# Tuning a helical minibinder against a YraN family protein

The target, a YraN family protein from Alphaproteobacteria: MSERRRQAERAGRKGETLAALYLRLKGYKILESRYRSYYGEIDLIAQKGRAIIFIEVKHRRNLTDGLESVTDFQTDRIMDAAEVYMNTLFDRRPDALNFETRFDIIITGAKLRPVHFKDAWRG

The starting binder, 83 residues long: DDRIYREQLKYYRFQFRVLIYQYEKTGDPDLREQIKNKLIELYREFSAAFSEHGLEEMKREMNEWLREQVIAAGLDELLPVIQ

Co-folded model of the target and the binder:
Amino acid sequence: MSERRRQAERAGRKGETLAALYLRLKGYKILESRYRSYYGEIDLIAQKGRAIIFIEVKHRRNLTDGLESVTDFQTDRIMDAAEVYMNTLFDRRPDALNFETRFDIIITGAKLRPVHFKDAWRG
Amino acid sequence: DDRIYREQLKYYRFQFRVLIYQYEKTGDPDLREQIKNKLIELYREFSAAFSEHGLEEMKREMNEWLREQVIAAGLDELLPVIQ
């Protein structure tokens, strides 16, 4: 693994740690970090009330870069992994039918605090 | 911008697949009825949003895909809703 790749991984982990802390301060419960399935990966999975929230964390120096649309590949990976997560949850807990799902983006590094875009794929 | 709406199609596909999986896995008639109601509500949301923006080709694509999904799951009673 190249040094440039290792530096990018460290920056991503720091951004995710900050995003997780920020979410906890806003009353979210972190359920998973770096959730991996055969089909994809999700940076953070959180719960608040009756919502399960799938979060993509982006580390960007300015919001313009962070406001770029998520690529088709990233969207496929996030949603494929989220489907696995929800199906697994339902297999254990059929009352999971009552949970809503939401997909968020959190941008770190552009401002002093993380910027949180709720429900980013629904419009 | 078509790219944004293509991403929104993926969001709706996710929501449909999660509900259909739950329908297929539960034997509880009350849960099955709840899931059918959620599917109808979700479809109406999708249909209204894409019709409002004149996205009829993407709507047709989703309708074809969703019809296949509901038939495979034994949810044929929902076919009249998918317009």
């Amino acid at each position: 693994m190249s040094e440039r790749r290792r530096q990018a991984e460290r920056a991503g982990r720091k951004g995710e740690t900050l995003a997780a802390l920020y979410l906890r301060l806003k009353g979210y419960k972190i359920l998973e970090s770096r959730y991996r399935s055969y089909y994809g990966e999700i940076d953070l999975i959180a719960q608040k009330g009756r919502a399960i929230i799938f979060i993509e964390v982006k580390h960007r120096r300015n919001l313009t870069d962070g406001l770029e649309s998520v690529t088709d590949f990233q969207t496929d990976r996030i949603m494929d992994a989220a489907e696995v997560y929800m199906n697994t949850l339902f297999d254990r807990r059929p009352d999971a039918l009552n949970f809503e799902t939401r997909f968020d983006i959190i941008i770190t590094g552009a401002k002093l605090r993380p910027v949180h875009f709720k429900d980013a794929w629904r419009g | 911008d078509d790219r944004i709406y293509r991403e929104q199609l993926k969001y709706y596909r996710f929501q449909f697949r999660v509900l259909i999986y739950q329908y297929e896995k539960t034997g509880d008639p009350d849960l099955r009825e709840q899931i059918k109601n959620k599917l109808i509500e979700l479809y109406r949301e999708f249909s209204a949003a894409f019709s409002e923006h004149g996205l009829e080709e993407m709507k047709r694509e989703m309708n074809e895909w969703l019809r296949e999904q509901v038939i495979a799951a034994g949810l044929d009673e929902l076919l009249p809703v998918i317009q």

The binder's first helix lay along a target helix running from T75 to D91, which presents both charged side chains (D76, E83, D91) and hydrophobic ones (M79, M86, F90). One end of the site was bordered by the target's strand residues T101 and F103 and loop residues W121 and R122, the other by L97. The binder's second helix reached the target at L97 and R122.

All structures and binding outcomes here are computational predictions, and none was measured. A script chose the mutations, each time building on the best design so far. Mutations always refer to the binder.

## 1. R17M+V18A+Y21F

Three residues on the first helix changed together. R17 had formed a salt bridge with the target's E83, V18 had rested against E83 and M86, and Y21 had touched N87 and hydrogen-bonded to D91.

Predicted affinity was far lower, so the starting design was kept. The variant could not be placed reliably on the target. Removing a charge, a hydroxyl and some hydrophobic bulk at once may have left too little grip on the target helix.

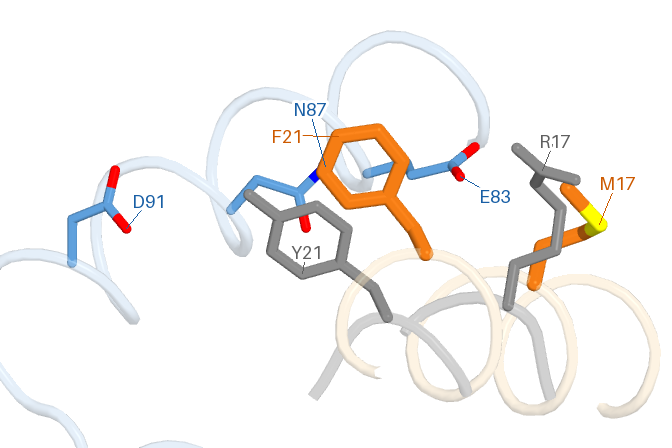
Y21F and R17M near the target's E83, N87 and D91, with old side chains in gray, new ones in orange and target residues in blue. Only one of the repeated predictions is pictured each time, with dashes for its possible hydrogen bonds; the text goes by what most predictions agree on, which may be fewer bonds.

## 2. Q22Y

Binder Q22, further along the same helix, lay against the target's F90 and L97.

Tyrosine there was predicted to bind worse and was dropped. It kept both neighbors and added A96, but binder Y11 lost touch with W121, and Y21 packed less against D91. The ring may have nudged the helix out of its seat.

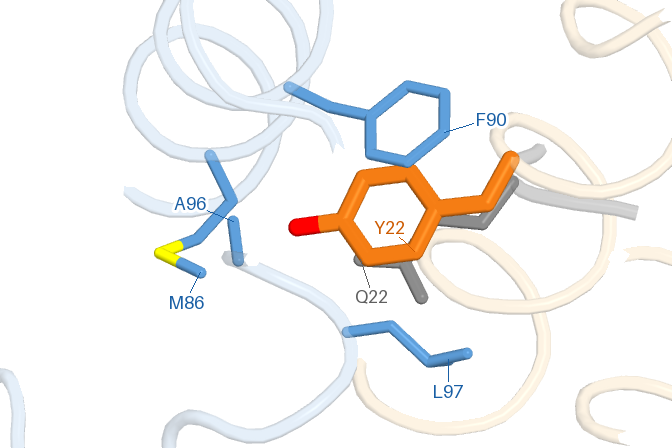
Q22Y beside the target's M86, F90, A96 and L97.

## 3. Y11V

Binder Y11 sat among the target's M79, F103, W121 and R122.

Valine was predicted to boost binding, making this the best design so far. V11 touched M79 and W121, while binder F14 traded its contact with M79 for F54 and M86. A compact hydrophobic side chain probably let the helix settle more comfortably than tyrosine had.

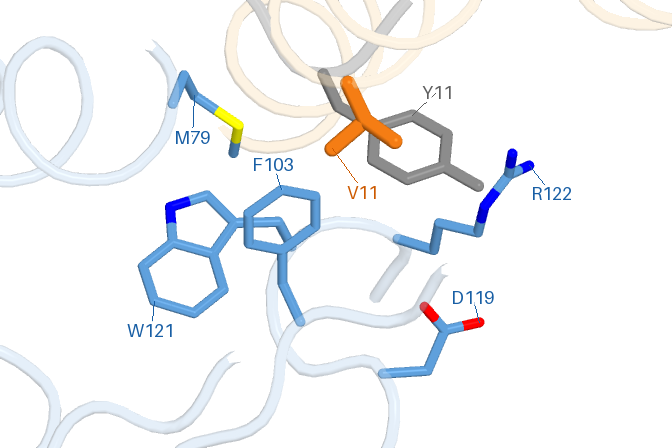
Y11V among the target's M79, F103, D119, W121 and R122.

## 4. Q22Y+L39A+L42R

On the Y11V background, tyrosine again replaced Q22 beside the target's F90 and L97. L39 and L42, on the binder's second helix, had made no steady contact with the target.

The combination was predicted to destabilize the complex greatly and was discarded. Y22 hydrogen-bonded to the backbone of M86, and R42 formed a salt bridge with the target's E100 but also came close to its R122. That repulsion, or poorer packing within the binder after losing two leucines, could have contributed.

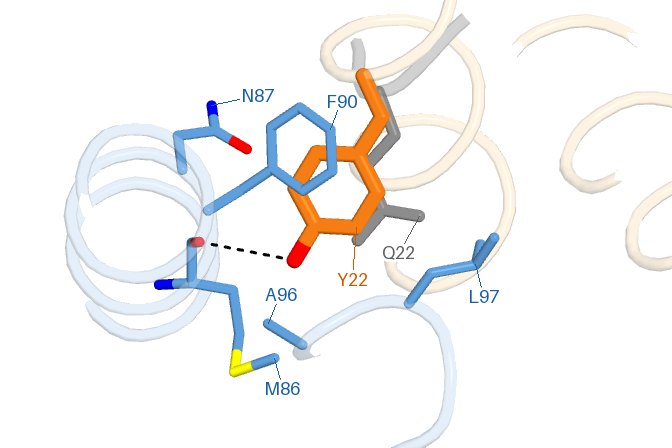
Q22Y with the target's M86, N87, F90, A96 and L97.

## 5. E7A+Q22R+K38L

Binder E7 had been touching the target's W121, Q22 lay on F90 and L97, and K38 reached L97 from the second helix.

These mutations were predicted to diminish binding and were not kept. A7 still touched W121 and R22 added a hydrogen bond to the L97 backbone, but L38 made no lasting contact and binder V11 slipped off W121. Those losses may have outweighed the new bond.

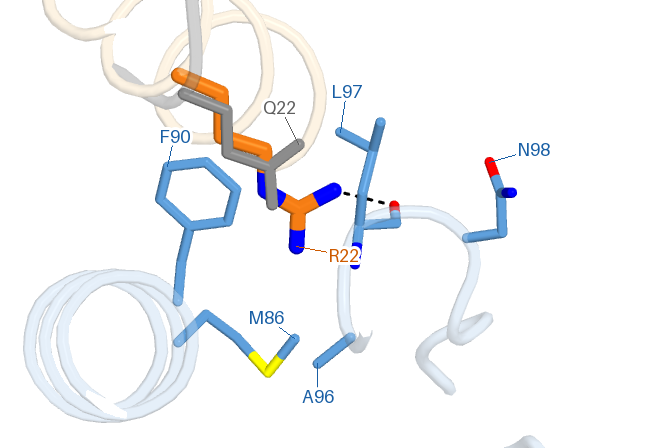
Q22R near the target's M86, F90, A96, L97 and N98.

## 6. Q22Y

Here the glutamine next to the target's F90 and L97 became tyrosine with only Y11V in the background.

Predicted affinity was lower, and Q22 stayed. Y22 bonded to the M86 backbone, while binder Y21 again packed less against D91. The drop was smaller than in design 4, suggesting that the second-helix pair had added a cost there.

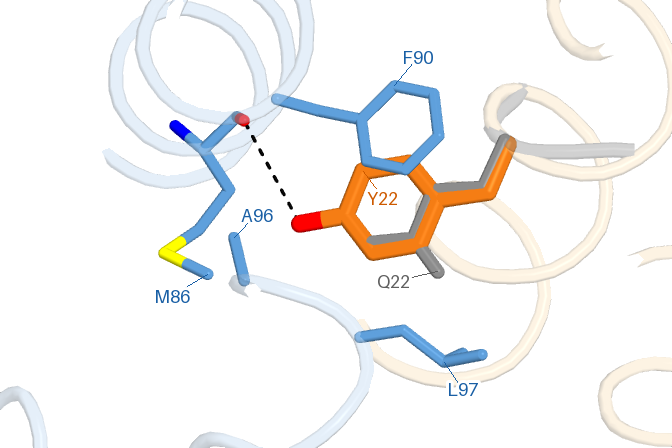
Q22Y against the target's M86, F90, A96 and L97.

## 7. Y21W

Binder Y21 rested on the target's N87 and D91 and made a hydrogen bond to the latter.

Tryptophan was predicted to be neutral, so the Y11V design remained the best so far. W21 gave up D91 and spread across E83, N87 and F90. Its broader ring plausibly made up for the missing hydrogen bond.

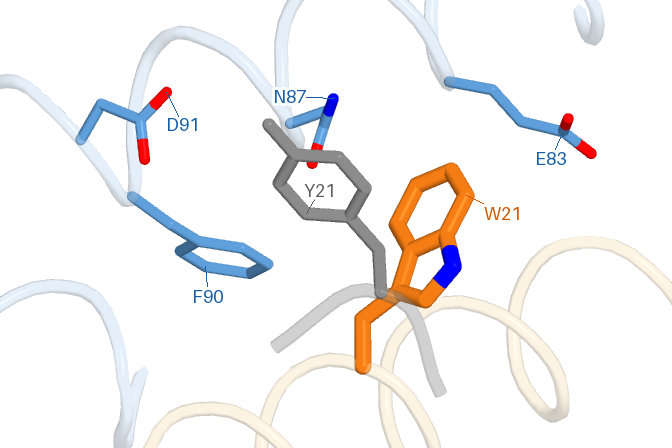
Y21W over the target's E83, N87, F90 and D91.

## 8. Q8L+Q15E+L39A

Both glutamines faced the target's R122: Q8 lay against it and bonded to its backbone, and Q15 also hydrogen-bonded to it. Binder L39 had no regular target partner.

The trio was predicted to stabilize the complex, and all three mutations were carried forward. L8 kept the packing on R122, and E15 turned a neutral hydrogen bond into a salt bridge. Binder K10 and F14 regained contact with D76 and M79, respectively. Leucine suits arginine's hydrocarbon stem and glutamate its charged tip, though no single mutation can be given the credit.

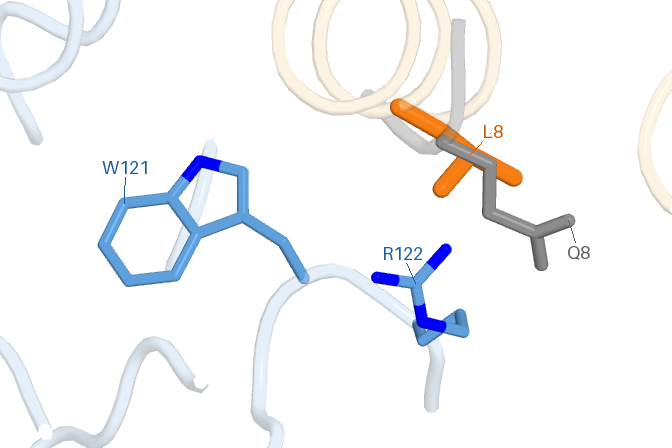
Q8L next to the target's W121 and R122.

## 9. E7D+V18I+K25P

In the new best design so far, E7 touched the target's V70 and T71 and hydrogen-bonded to T75. V18 sat on M86, and K25 on F90.

This variant was predicted to bind much worse and was set aside. D7 lay near the like-charged D72, P25 lost F90, and binder K10 came away from T75 and D76, although I18 gained neighbors. Charge repulsion and proline's tendency to disrupt helices are both plausible causes.

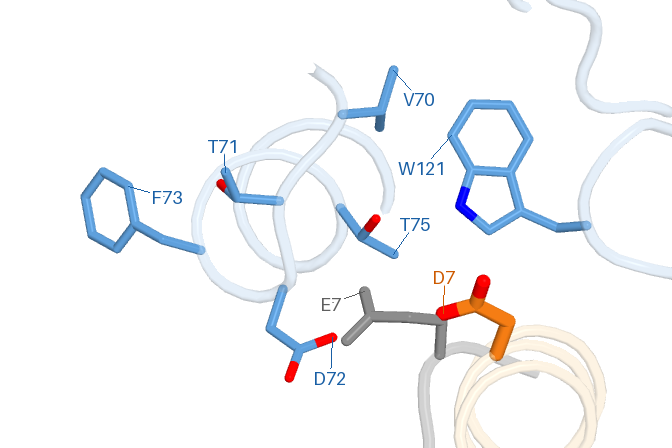
E7D near the target's V70, T71, D72, F73, T75 and W121.

## 10. L8M+E15Q+Q22F

Binder L8 leaned on the target's R122, E15 paired with its charge, and Q22 contacted F90 and L97.

The set was predicted to be strongly deleterious and went no further. M8 stayed on R122, but Q15 offered only a hydrogen bond, and F22 exchanged L97 for P94. The salt bridge from binder R17 to E83 also disappeared. Weaker charge pairing and another ring at position 22 may both have hurt.

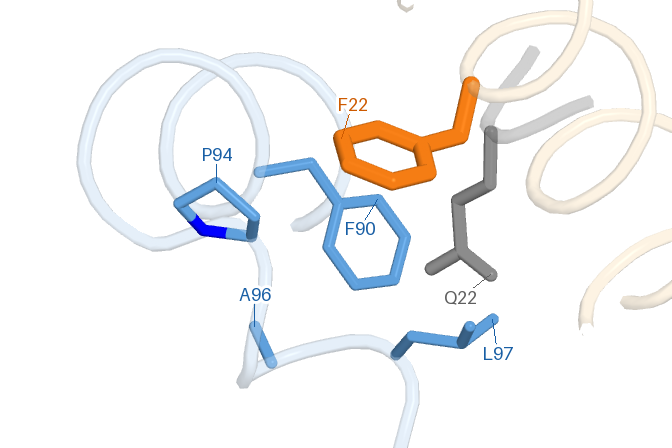
Q22F beside the target's F90, P94, A96 and L97.

## 11. F14Q

Binder F14 nestled between the target helix (M79, A82, E83, M86) and the strand residues T101 and F103.

With glutamine, predicted affinity was far lower, and no dependable bound arrangement emerged. A polar amide is presumably a poor substitute for an aromatic ring in this largely hydrophobic pocket. F14 was retained.

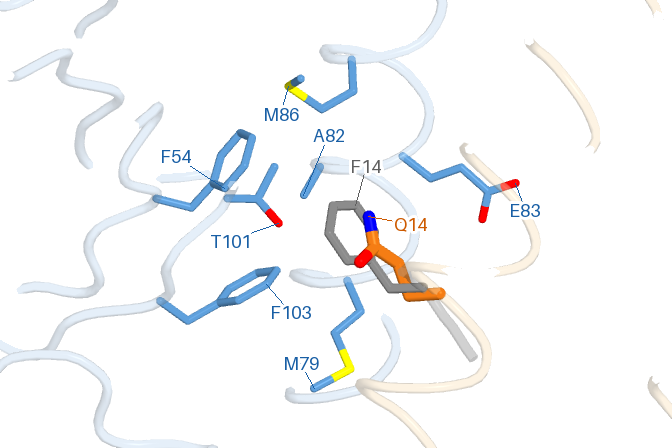
F14Q at the target's F54, M79, A82, E83, M86, T101 and F103.

## 12. Q22Y

The same swap beside the target's F90 and L97 was now made on design 8.

It was predicted to diminish binding and was left out. Y22 kept both contacts, but binder Y21 lost F90 and K38 lost its hydrogen bond to the L97 backbone. On each background, tyrosine seemed to fit at the expense of nearby residues.

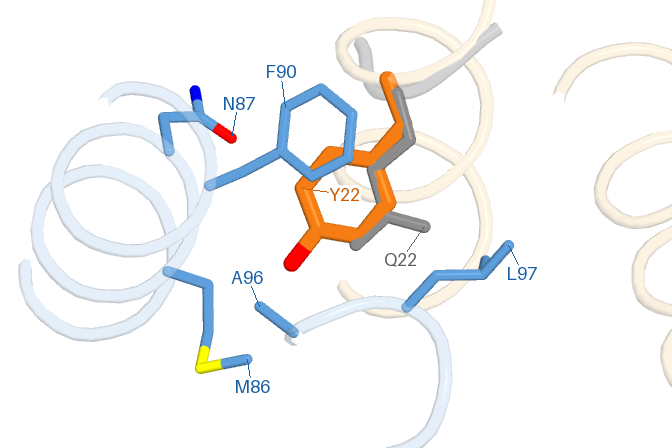
Q22Y among the target's M86, N87, F90, A96 and L97.

## 13. K25F

Binder K25, at the end of the first helix, lay against the target's F90.

Phenylalanine was predicted to destabilize the complex substantially, so lysine stayed. F25 settled on L97 instead of F90, while binder Y21 left D91 and V11 left F103. Losses so far apart suggest that the whole helix shifted.

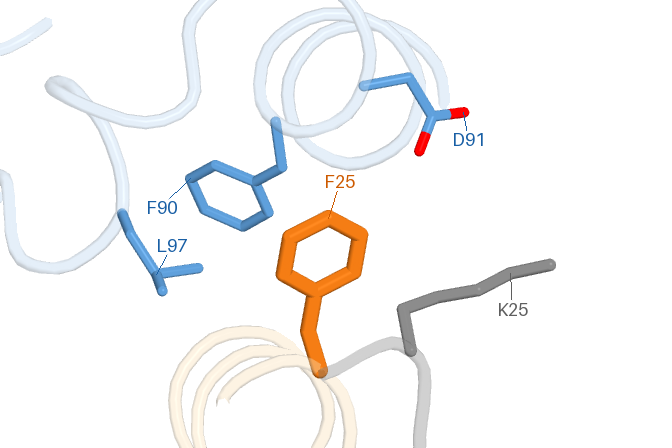
K25F near the target's F90, D91 and L97.

## 14. I35E

Binder I35, on the second helix, only grazed the target's L97.

Glutamate was predicted to bind far worse and was not adopted. E35 brushed L97 and N98, and again Y21 lost D91 and V11 lost F103. Its own faint contacts do not explain so large a drop. Isoleucine may help hold the binder's helices in position.

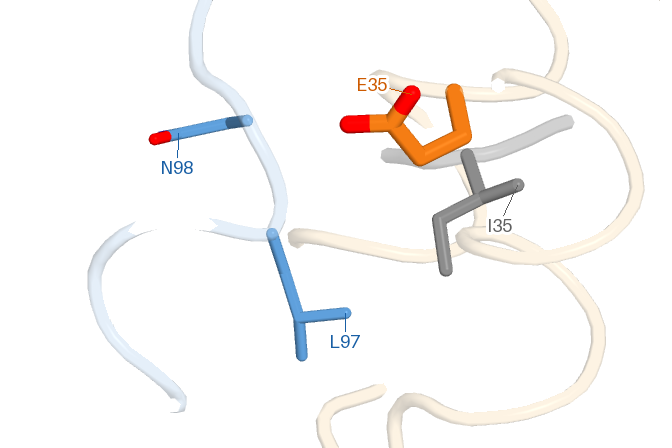
I35E by the target's L97 and N98.

## 15. K10M+Y21Q+T26Y

Binder K10 touched the target's T75 and formed a salt bridge with D76. Y21 covered N87, F90 and D91, and T26, in the loop after the first helix, just reached F90.

Together the mutations were predicted to be highly deleterious, and design 8 remained the best so far. The variant had no convincing docked position. Losing a charge pair at one end of the helix and a ring at the other may have loosened both.

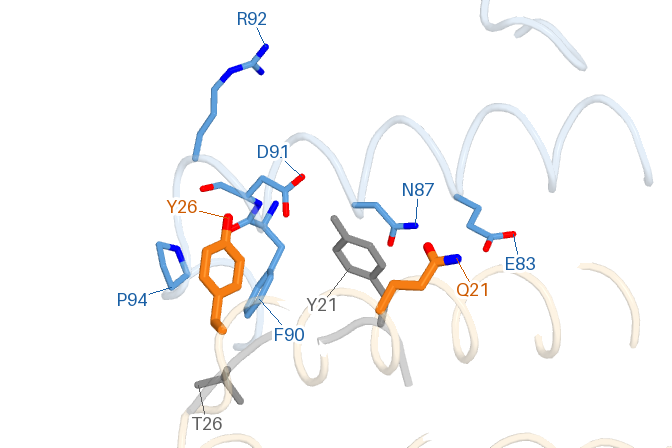
Y21Q and T26Y, laid onto the earlier design's pose, with the target's E83, N87, F90, D91, R92 and P94.

## 16. E15D

Binder E15 formed a salt bridge with the target's R122. Aspartate has the same charge but is one carbon shorter.

Predicted affinity was much lower, and glutamate was kept. The salt bridge survived, but binder V11 lost F103, F14 lost M86, and K38 lost its bond to the L97 backbone. The shorter side chain may have pulled the helix out of place to reach its partner.

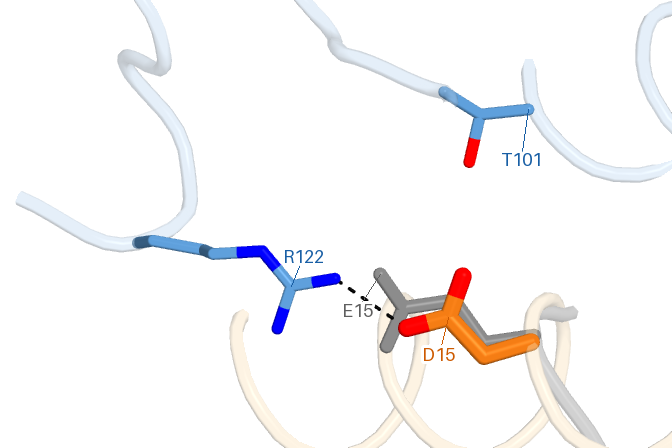
E15D with the target's T101 and R122.

## The resulting binder

The best design overall was design 8, carrying Q8L+Y11V+Q15E+L39A. It was predicted to bind far better than the start, with a confidently modelled interface.

Its sequence: DDRIYRELLKVYRFEFRVLIYQYEKTGDPDLREQIKNKAIELYREFSAAFSEHGLEEMKREMNEWLREQVIAAGLDELLPVIQ

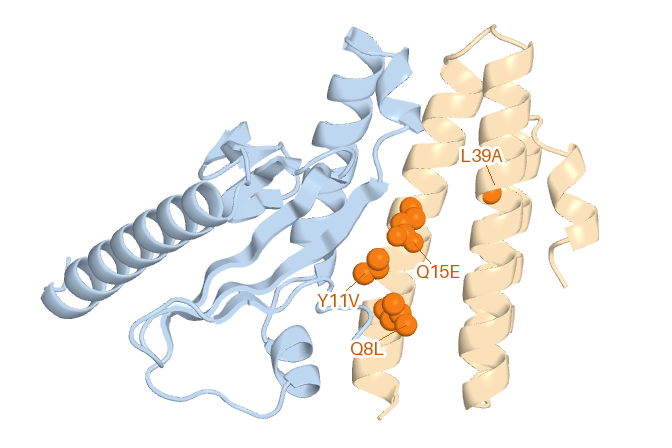
The final complex, with the target in pale blue, the binder in pale orange and side chains that differ from the start as orange spheres.

## What this target wants

The predictions favor a helix anchored by F14 in the pocket around the target's M79, M86 and F103, with a compact hydrophobic residue, valine, at position 11. They favor glutamate over aspartate at 15 to meet the target's R122, which binder L8 and E45 also contact. Binder K10 and R17 complement the target's D76 and E83, though neither was changed alone.

Near the target's F90 and L97, the predictions favor tyrosine or tryptophan at binder position 21, glutamine at 22, lysine at 25 and isoleucine at 35. They argue against a polar replacement for F14, rings at 22 or 25, and a negative charge at 35. Extra contacts at a mutated position often came with losses elsewhere, so the fit of the whole helix is the thing to watch.